# A nanobody against a HicB family antitoxin, side chain by side chain

Our target is a bacterial HicB family antitoxin, or possibly one domain of it: MNKKTNKKANKENLPKVEQYLYSVGWSQEDEAFVARAAEFPSLAAHGDTLENALREIKTVVKFVLQDLEETGEFVPEPFGKRSFSGRLVLRMPEYLHRKLALESMQQGVSLNQLLNLKLEAKS

Our starting binder is a nanobody: EVQLVESGGGLVQPGRSLTLSCAASGSVSDRYIMGWYRQAPGKQRELVAAIFKGRTMYADSVKGRFTISRDNAKNSIYLQMNSLRPEDTALYYCARLDLDSGWRYYWGQGTQVTVSS

Modelled complex:
Amino acid sequence: MNKKTNKKANKENLPKVEQYLYSVGWSQEDEAFVARAAEFPSLAAHGDTLENALREIKTVVKFVLQDLEETGEFVPEPFGKRSFSGRLVLRMPEYLHRKLALESMQQGVSLNQLLNLKLEAKS
Amino acid sequence: EVQLVESGGGLVQPGRSLTLSCAASGSVSDRYIMGWYRQAPGKQRELVAAIFKGRTMYADSVKGRFTISRDNAKNSIYLQMNSLRPEDTALYYCARLDLDSGWRYYWGQGTQVTVSS
Repeated sequence: MNKKTNKKANKENLPKVEQYLYSVGWSQEDEAFVARAAEFPSLAAHGDTLENALREIKTVVKFVLQDLEETGEFVPEPFGKRSFSGRLVLRMPEYLHRKLALESMQQGVSLNQLLNLKLEAKS
Repeated sequence: EVQLVESGGGLVQPGRSLTLSCAASGSVSDRYIMGWYRQAPGKQRELVAAIFKGRTMYADSVKGRFTISRDNAKNSIYLQMNSLRPEDTALYYCARLDLDSGWRYYWGQGTQVTVSS
């Protein structure tokens, strides 16, 4: 069944601009506040205050959301609405896999335990 | 390079109308947002209206009184300002934000709108 009748309902389910993850900070290089949206990594906006930069990036995101919806392109899901199982596939160079496997054996822990320990120590 | 030239500002009485125009030259991409901003003395520059592919957004203070429009053939945007108030007095800037270059802004030099008796 290749029905596109649900596109009307999908317009009502389009994420709200306020649901995305924004960041704003001073950029000495730009001599302005720069705002970004995590789910839209290629987008940024400027403002002369934190508040204006936030308004600017929300305006940009709103227009981009409408454009993506009209063209049928992928609409990023807001980060706060995503589910995280804690499961992922990690690909690494063969030498690093061997190194970590040996280290985990020597320390008496699983590879998953070793990786979690290392990731938390660096974060 | 993109150049933006505003026109149509002036001195008007409260309650009257003005139309601002902004002509763009040197287009670099076809994915861009156009907007009108204004700045009164001693105040921050604020977005008044924006347009992207026929979709519009307005500041709450002008909604229902101002209308932004675009003429793609002339590479121009307009701001119809009705029911002008003294609070609308400001230097009005046309701006362009190119989405393909990430977030590069282009600004005009501004046109003055003064609303007073």

Let's look at the site. The target presents a helical stretch from N52 to E70, where hydrophobic V60 and F63 sit among charged E56, K62, D67 and E70. Nearby, its residues S42 to T49 form a short strand and flanking loops. The binder's CDR1 and CDR2 face the helix, CDR3 reaches the strand, and part of the framework meets the target too. Numbering is sequential along each chain and follows no antibody scheme.

Every structure and binding effect here is computed, so treat it as a plausible guess rather than a measurement. Each round substitutes binder residues in the best design so far and is compared with that design.

## Round 1: K53->Y

We begin in CDR2 with K53->Y. The lysine lies against target D67 and forms a salt bridge with it.

Per the model, this probably lowers affinity sharply, and we keep the starting design. The variant has no reliable placement on the target. A likely reason is that neutral tyrosine cannot supply the charge that pairs with the aspartate.

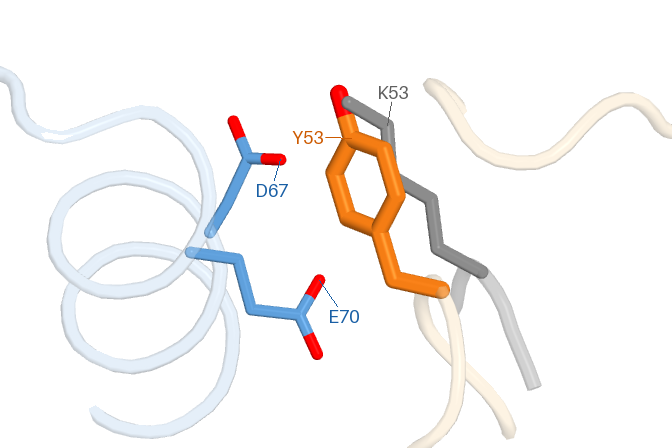
K53->Y, with the old side chain in gray, the new one in orange, and target D67 and E70 in blue. The close-ups each come from a single predicted structure, whose polar contacts are dashed; a bond that most other predictions lack is treated as absent in the text.

## Round 2: L97->W

L97->W enlarges a CDR3 residue that only grazes target V60.

The predicted outcome for engagement of the target is a loss, so leucine stays. The binding geometry becomes uncertain, perhaps because this spot has too little room for an indole ring.

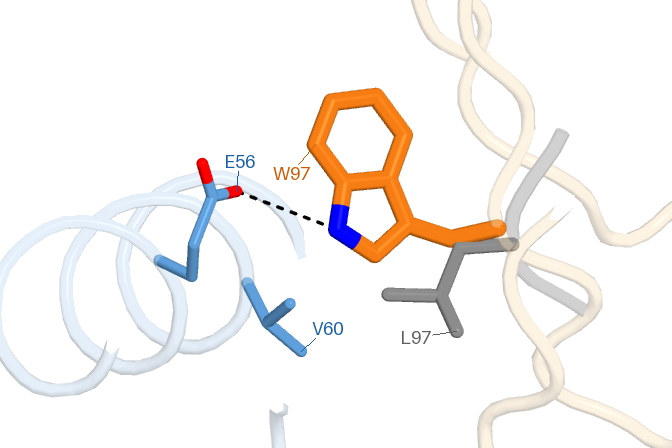
L97->W beside target E56 and V60.

## Round 3: Y105->S

Further along CDR3 comes Y105->S. The tyrosine rests on target A45 and H46, and hydrogen-bonds to the H46 backbone and to E56.

With serine, the binder is expected to grip far worse, and we leave it behind. No dependable pose emerges. Tyrosine links the target's strand to its helix, and serine, despite its hydroxyl, is presumably too short to do that.

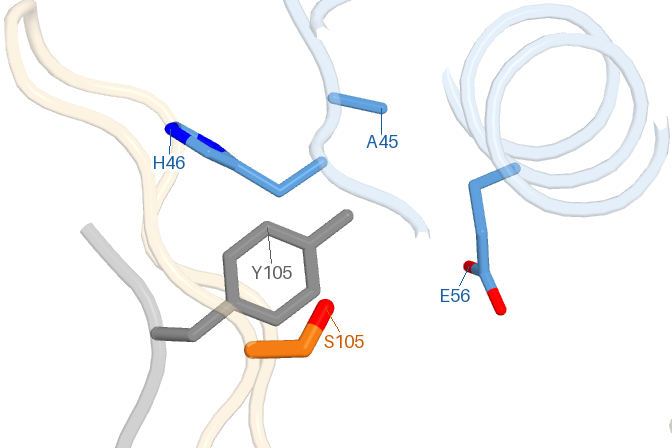
Y105->S with target A45, H46 and E56.

## Round 4: F52->I and Y105->L

Now we pair F52->I in CDR2 with Y105->L. The phenylalanine leans on target F63 and D67, while the tyrosine spans target A45, H46 and E56.

The model suggests a steep fall in affinity and cannot settle on a bound arrangement, so both rings stay. Branched aliphatic side chains may be poor substitutes for flat rings, and leucine has no hydroxyl, but this round cannot divide the blame.

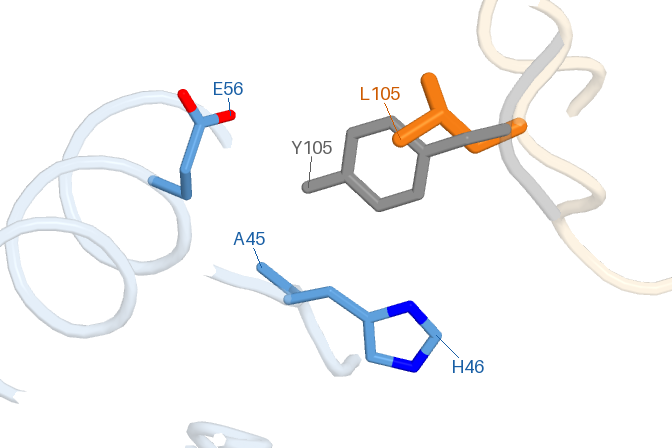
Y105->L near target A45, H46 and E56.

## Round 5: G102->P and W103->G

G102->P and W103->G change neighbors in CDR3. The glycine has no lasting target contact, and the tryptophan lies against target D30, A44 and H46.

The computed outcome for engagement is an improvement, and we carry both forward. Binder P102 just brushes target R36 and A44, while G103 makes a backbone hydrogen bond to target H46. Removing the indole may let the main chain approach the strand, and proline may stiffen the loop. Neither substitution can take the credit alone.

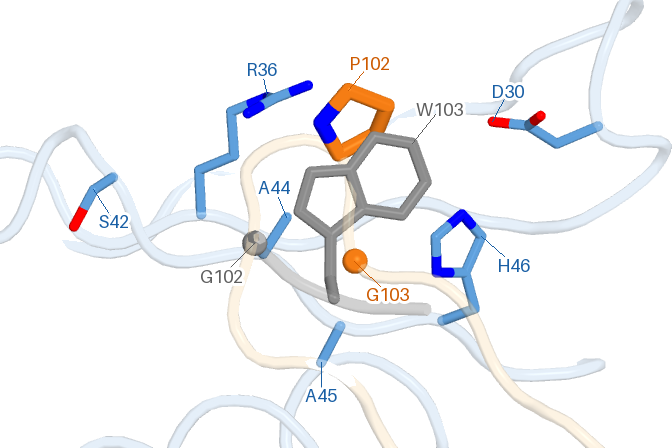
G102->P and W103->G among target D30, R36, S42, A44, A45 and H46.

## Round 6: R55->G

Back in CDR2, R55->G removes a side chain that runs along target F63 and Q66 and forms a salt bridge with E70.

With glycine, the modelled grip is much weaker, so we retain arginine. The variant cannot be placed with confidence. Losing packing and charge together is a plausible cause, and glycine may also loosen the loop.

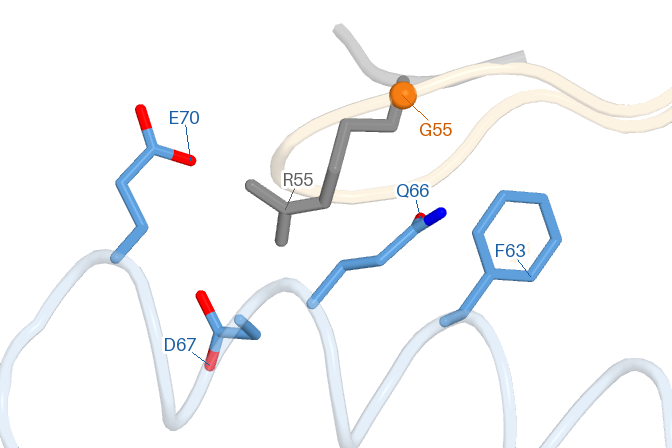
R55->G with target F63, Q66, D67 and E70.

## Round 7: V28->T

V28->T swaps a methyl group for a hydroxyl in CDR1, at a position with no persistent target contact.

Per the model, this probably boosts affinity, and T28 joins the best design so far. Threonine makes no regular contact either, so the contacts do not explain the gain.

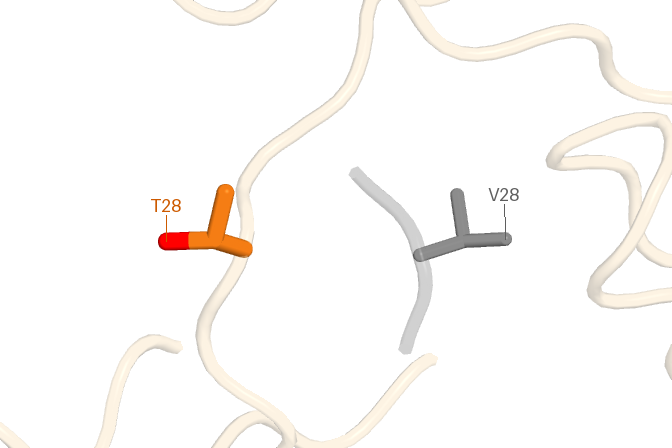
V28->T, with no target residue close enough to draw.

## Round 8: I33->F

Also in CDR1, I33->F replaces an isoleucine nestled against target V60 and F63.

The predicted result for engagement is a large loss, and isoleucine stays. We get no trustworthy pose. Both residues are hydrophobic, which points to shape: the larger, rigid ring may not fit against the helix.

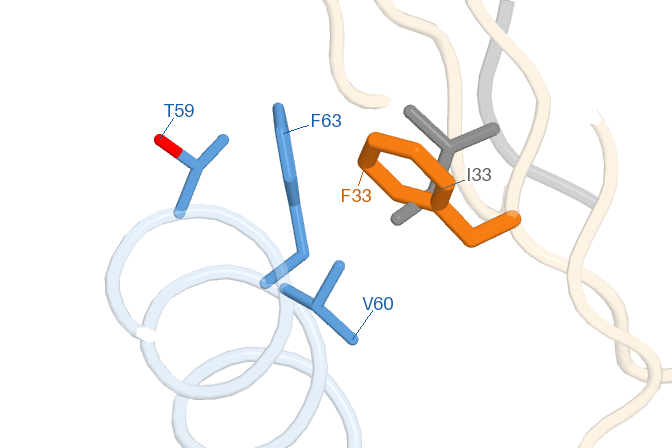
I33->F beside target T59, V60 and F63.

## Round 9: Y105->Q

Y105->Q puts an amide in place of the tyrosine that touches target A45 and hydrogen-bonds with H46 and E56.

With glutamine, the binder is predicted to hold on far less well, so we set it aside. Its position on the target is unresolved. Glutamine can form hydrogen bonds, but probably lacks the reach and flat packing surface needed here.

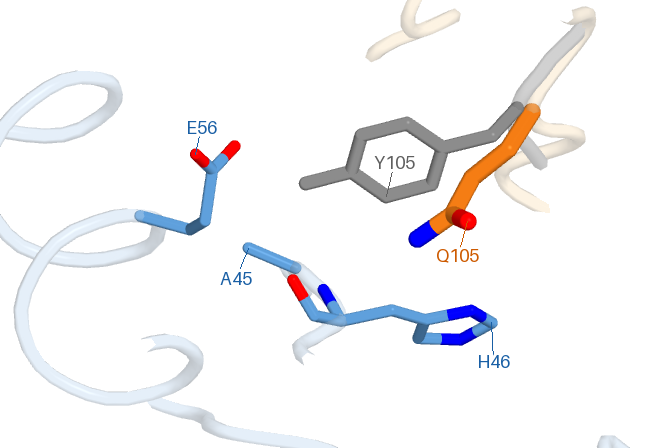
Y105->Q facing target A45, H46 and E56.

## Round 10: A50->W

A50->W introduces the largest side chain where a CDR2 alanine meets target F63.

According to the model, affinity probably drops a great deal, and we keep alanine. No convincing complex forms. If a methyl group already reaches the target's ring, an indole is likely to collide with it.

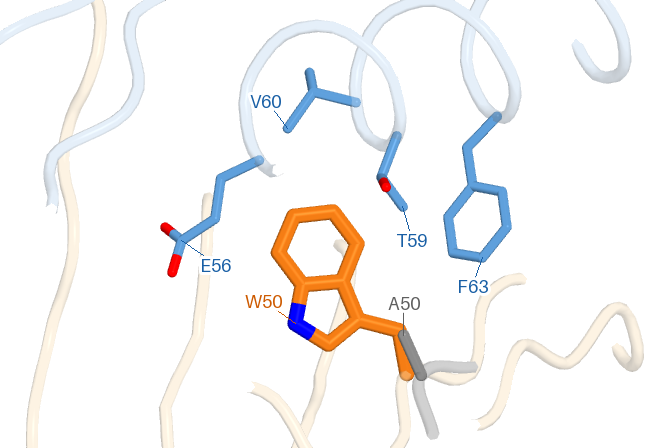
A50->W with target E56, T59, V60 and F63.

## Round 11: A50->Y and G103->Y

Next come A50->Y and G103->Y together. The alanine contacts target F63, and the glycine's backbone bonds to target H46.

The computed effect on engagement is a heavy loss, with no clear binding mode, and neither is kept. Crowding would fit the earlier results with tryptophan at these positions, though we cannot separate the effects.

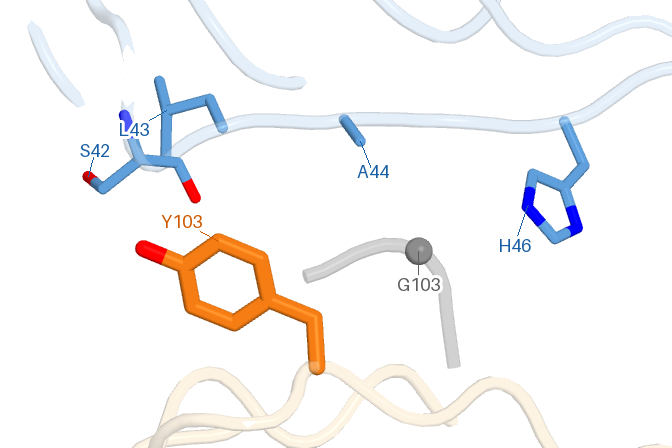
G103->Y near target S42, L43, A44 and H46.

## Round 12: F52->M

F52->M exchanges the ring lying on target F63 and D67 for a flexible hydrophobic chain.

With methionine, the expected grip is far worse, so phenylalanine remains. M52 still touches the same target residues. Binder R31 even gains a salt bridge to target E73, while binder Q44 and L97 pick up packing with target D48 and V60, respectively. But binder G103 and Y105 lose their hydrogen bonds to target H46, and Y105 also loses its bond to target E56. The ring may therefore help hold the binder in an orientation that suits CDR3.

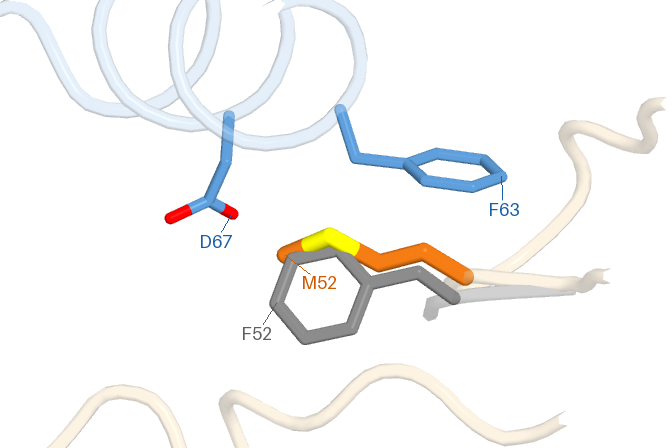
F52->M against target F63 and D67.

## Round 13: Y105->V

Y105->V places a compact hydrophobic residue where tyrosine connects target A45, H46 and E56.

Per the model, this probably cuts affinity severely, and tyrosine stays. The pose is again uncertain. Valine favors extended backbones, but that apparently cannot make up for the missing ring and hydroxyl.

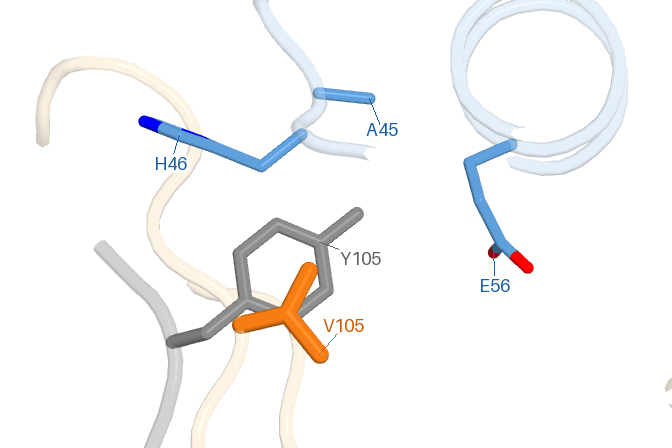
Y105->V beside target A45, H46 and E56.

## Round 14: D30->S

D30->S removes a negative charge from the binder's CDR1. This aspartate has no stable contact with the target.

The modelled outcome for engagement is a loss, so we keep aspartate. Serine has no steady partner either, but the backbone hydrogen bond from binder G103 to target H46 disappears. The effect seems indirect, and the contacts do not reveal how it travels.

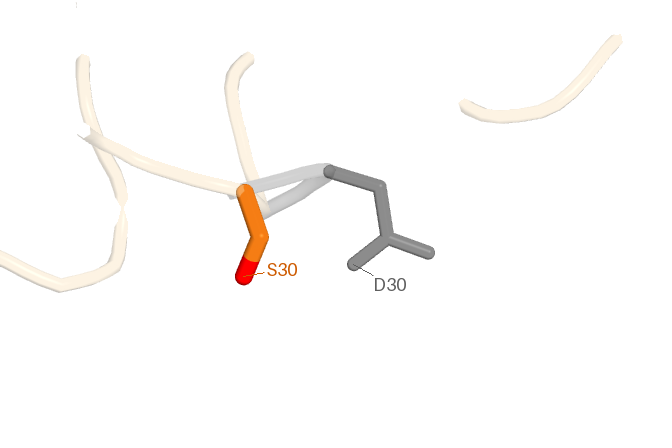
Binder D30->S, with no target residue near enough to show.

## Round 15: M57->E

M57->E adds a charge in CDR2, where methionine sits against target T59, K62 and F63.

With glutamate, the binder is predicted to grip better, and this becomes the best design so far. E57 keeps those contacts and adds a salt bridge to target K62. Its methylene groups presumably preserve the packing while its carboxylate pairs with the lysine.

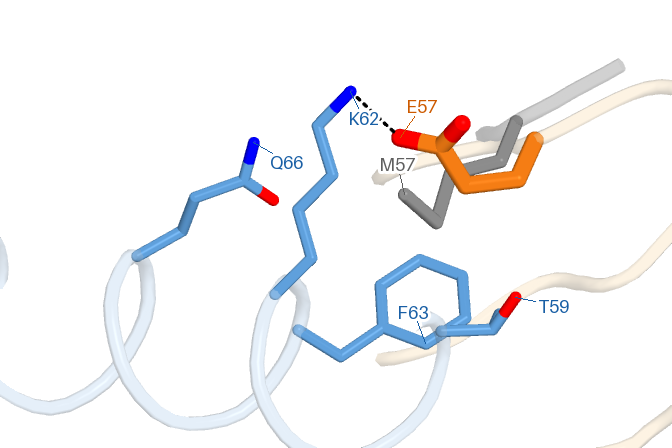
M57->E with target T59, K62, F63 and Q66.

## Round 16: F52->S

F52->S puts a small polar residue in place of the ring that meets target F63 and D67.

The model points to much lower affinity, and we do not keep the substitution. There is no reliable pose to inspect, but serine probably leaves a gap beside the target's phenylalanine.

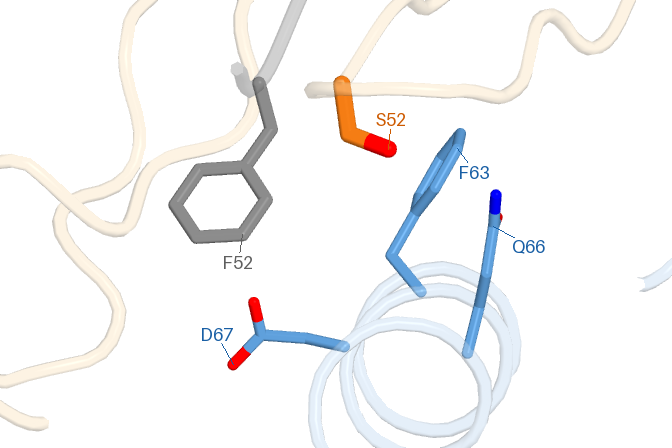
F52->S near target F63, Q66 and D67.

## Round 17: I51->V and Y105->S

Here I51->V accompanies Y105->S. The CDR2 isoleucine only skims target F63, while the tyrosine engages target A45, H46 and E56.

The predicted outcome for engagement is a large loss, with no well-defined complex, and neither is carried forward. Y105->S fares similarly alone in round 3, so it could account for this result. The effect of I51->V remains unknown.

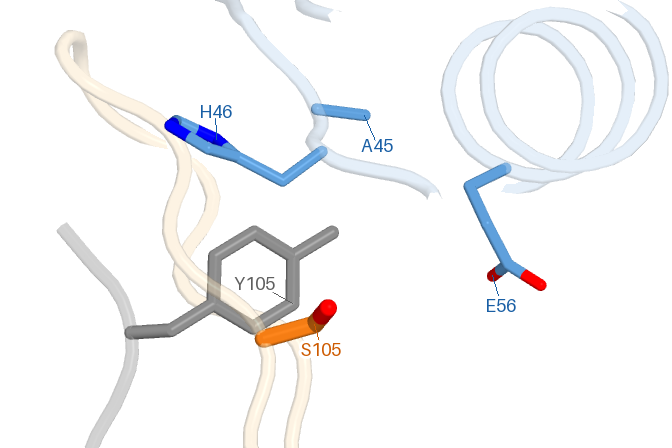
Y105->S alongside target A45, H46 and E56.

## What this target wants

The best design overall carries V28->T, M57->E, G102->P and W103->G: EVQLVESGGGLVQPGRSLTLSCAASGSTSDRYIMGWYRQAPGKQRELVAAIFKGRTEYADSVKGRFTISRDNAKNSIYLQMNSLRPEDTALYYCARLDLDSPGRYYWGQGTQVTVSS

Its predicted binding is far better than the start's, and its modelled interface is moderately confident.

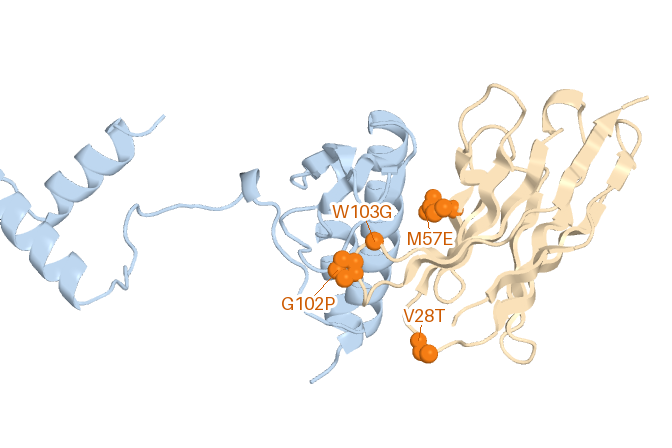
The whole final complex, with the target in pale blue, the binder in pale orange, and side chains that differ from the start as orange spheres.

The predictions favor a close hydrophobic fit around target F63: branched I33, small A50 and aromatic F52 on the binder. Around that patch they favor complementary charges, with binder K53 facing target D67, binder R55 facing target E70, and binder E57 facing target K62. In the final model, binder R31 also pairs with target D67, and framework residues Y37, Q44 and R45 hydrogen-bond to the target's D48, N52 and E56 region, although no round tests those binder positions.

At the target's strand, the predictions favor tyrosine at binder position 105, linking target H46 and E56, together with the P102 and G103 pair, where the glycine's backbone bonds to target H46. They also prefer binder T28 and D30, for reasons direct contacts leave open.

What they advise against in the binder is extra bulk at 33, 50 or 97, loss of the ring at 52 or 105, and removal of the positive side chain at 53 or 55.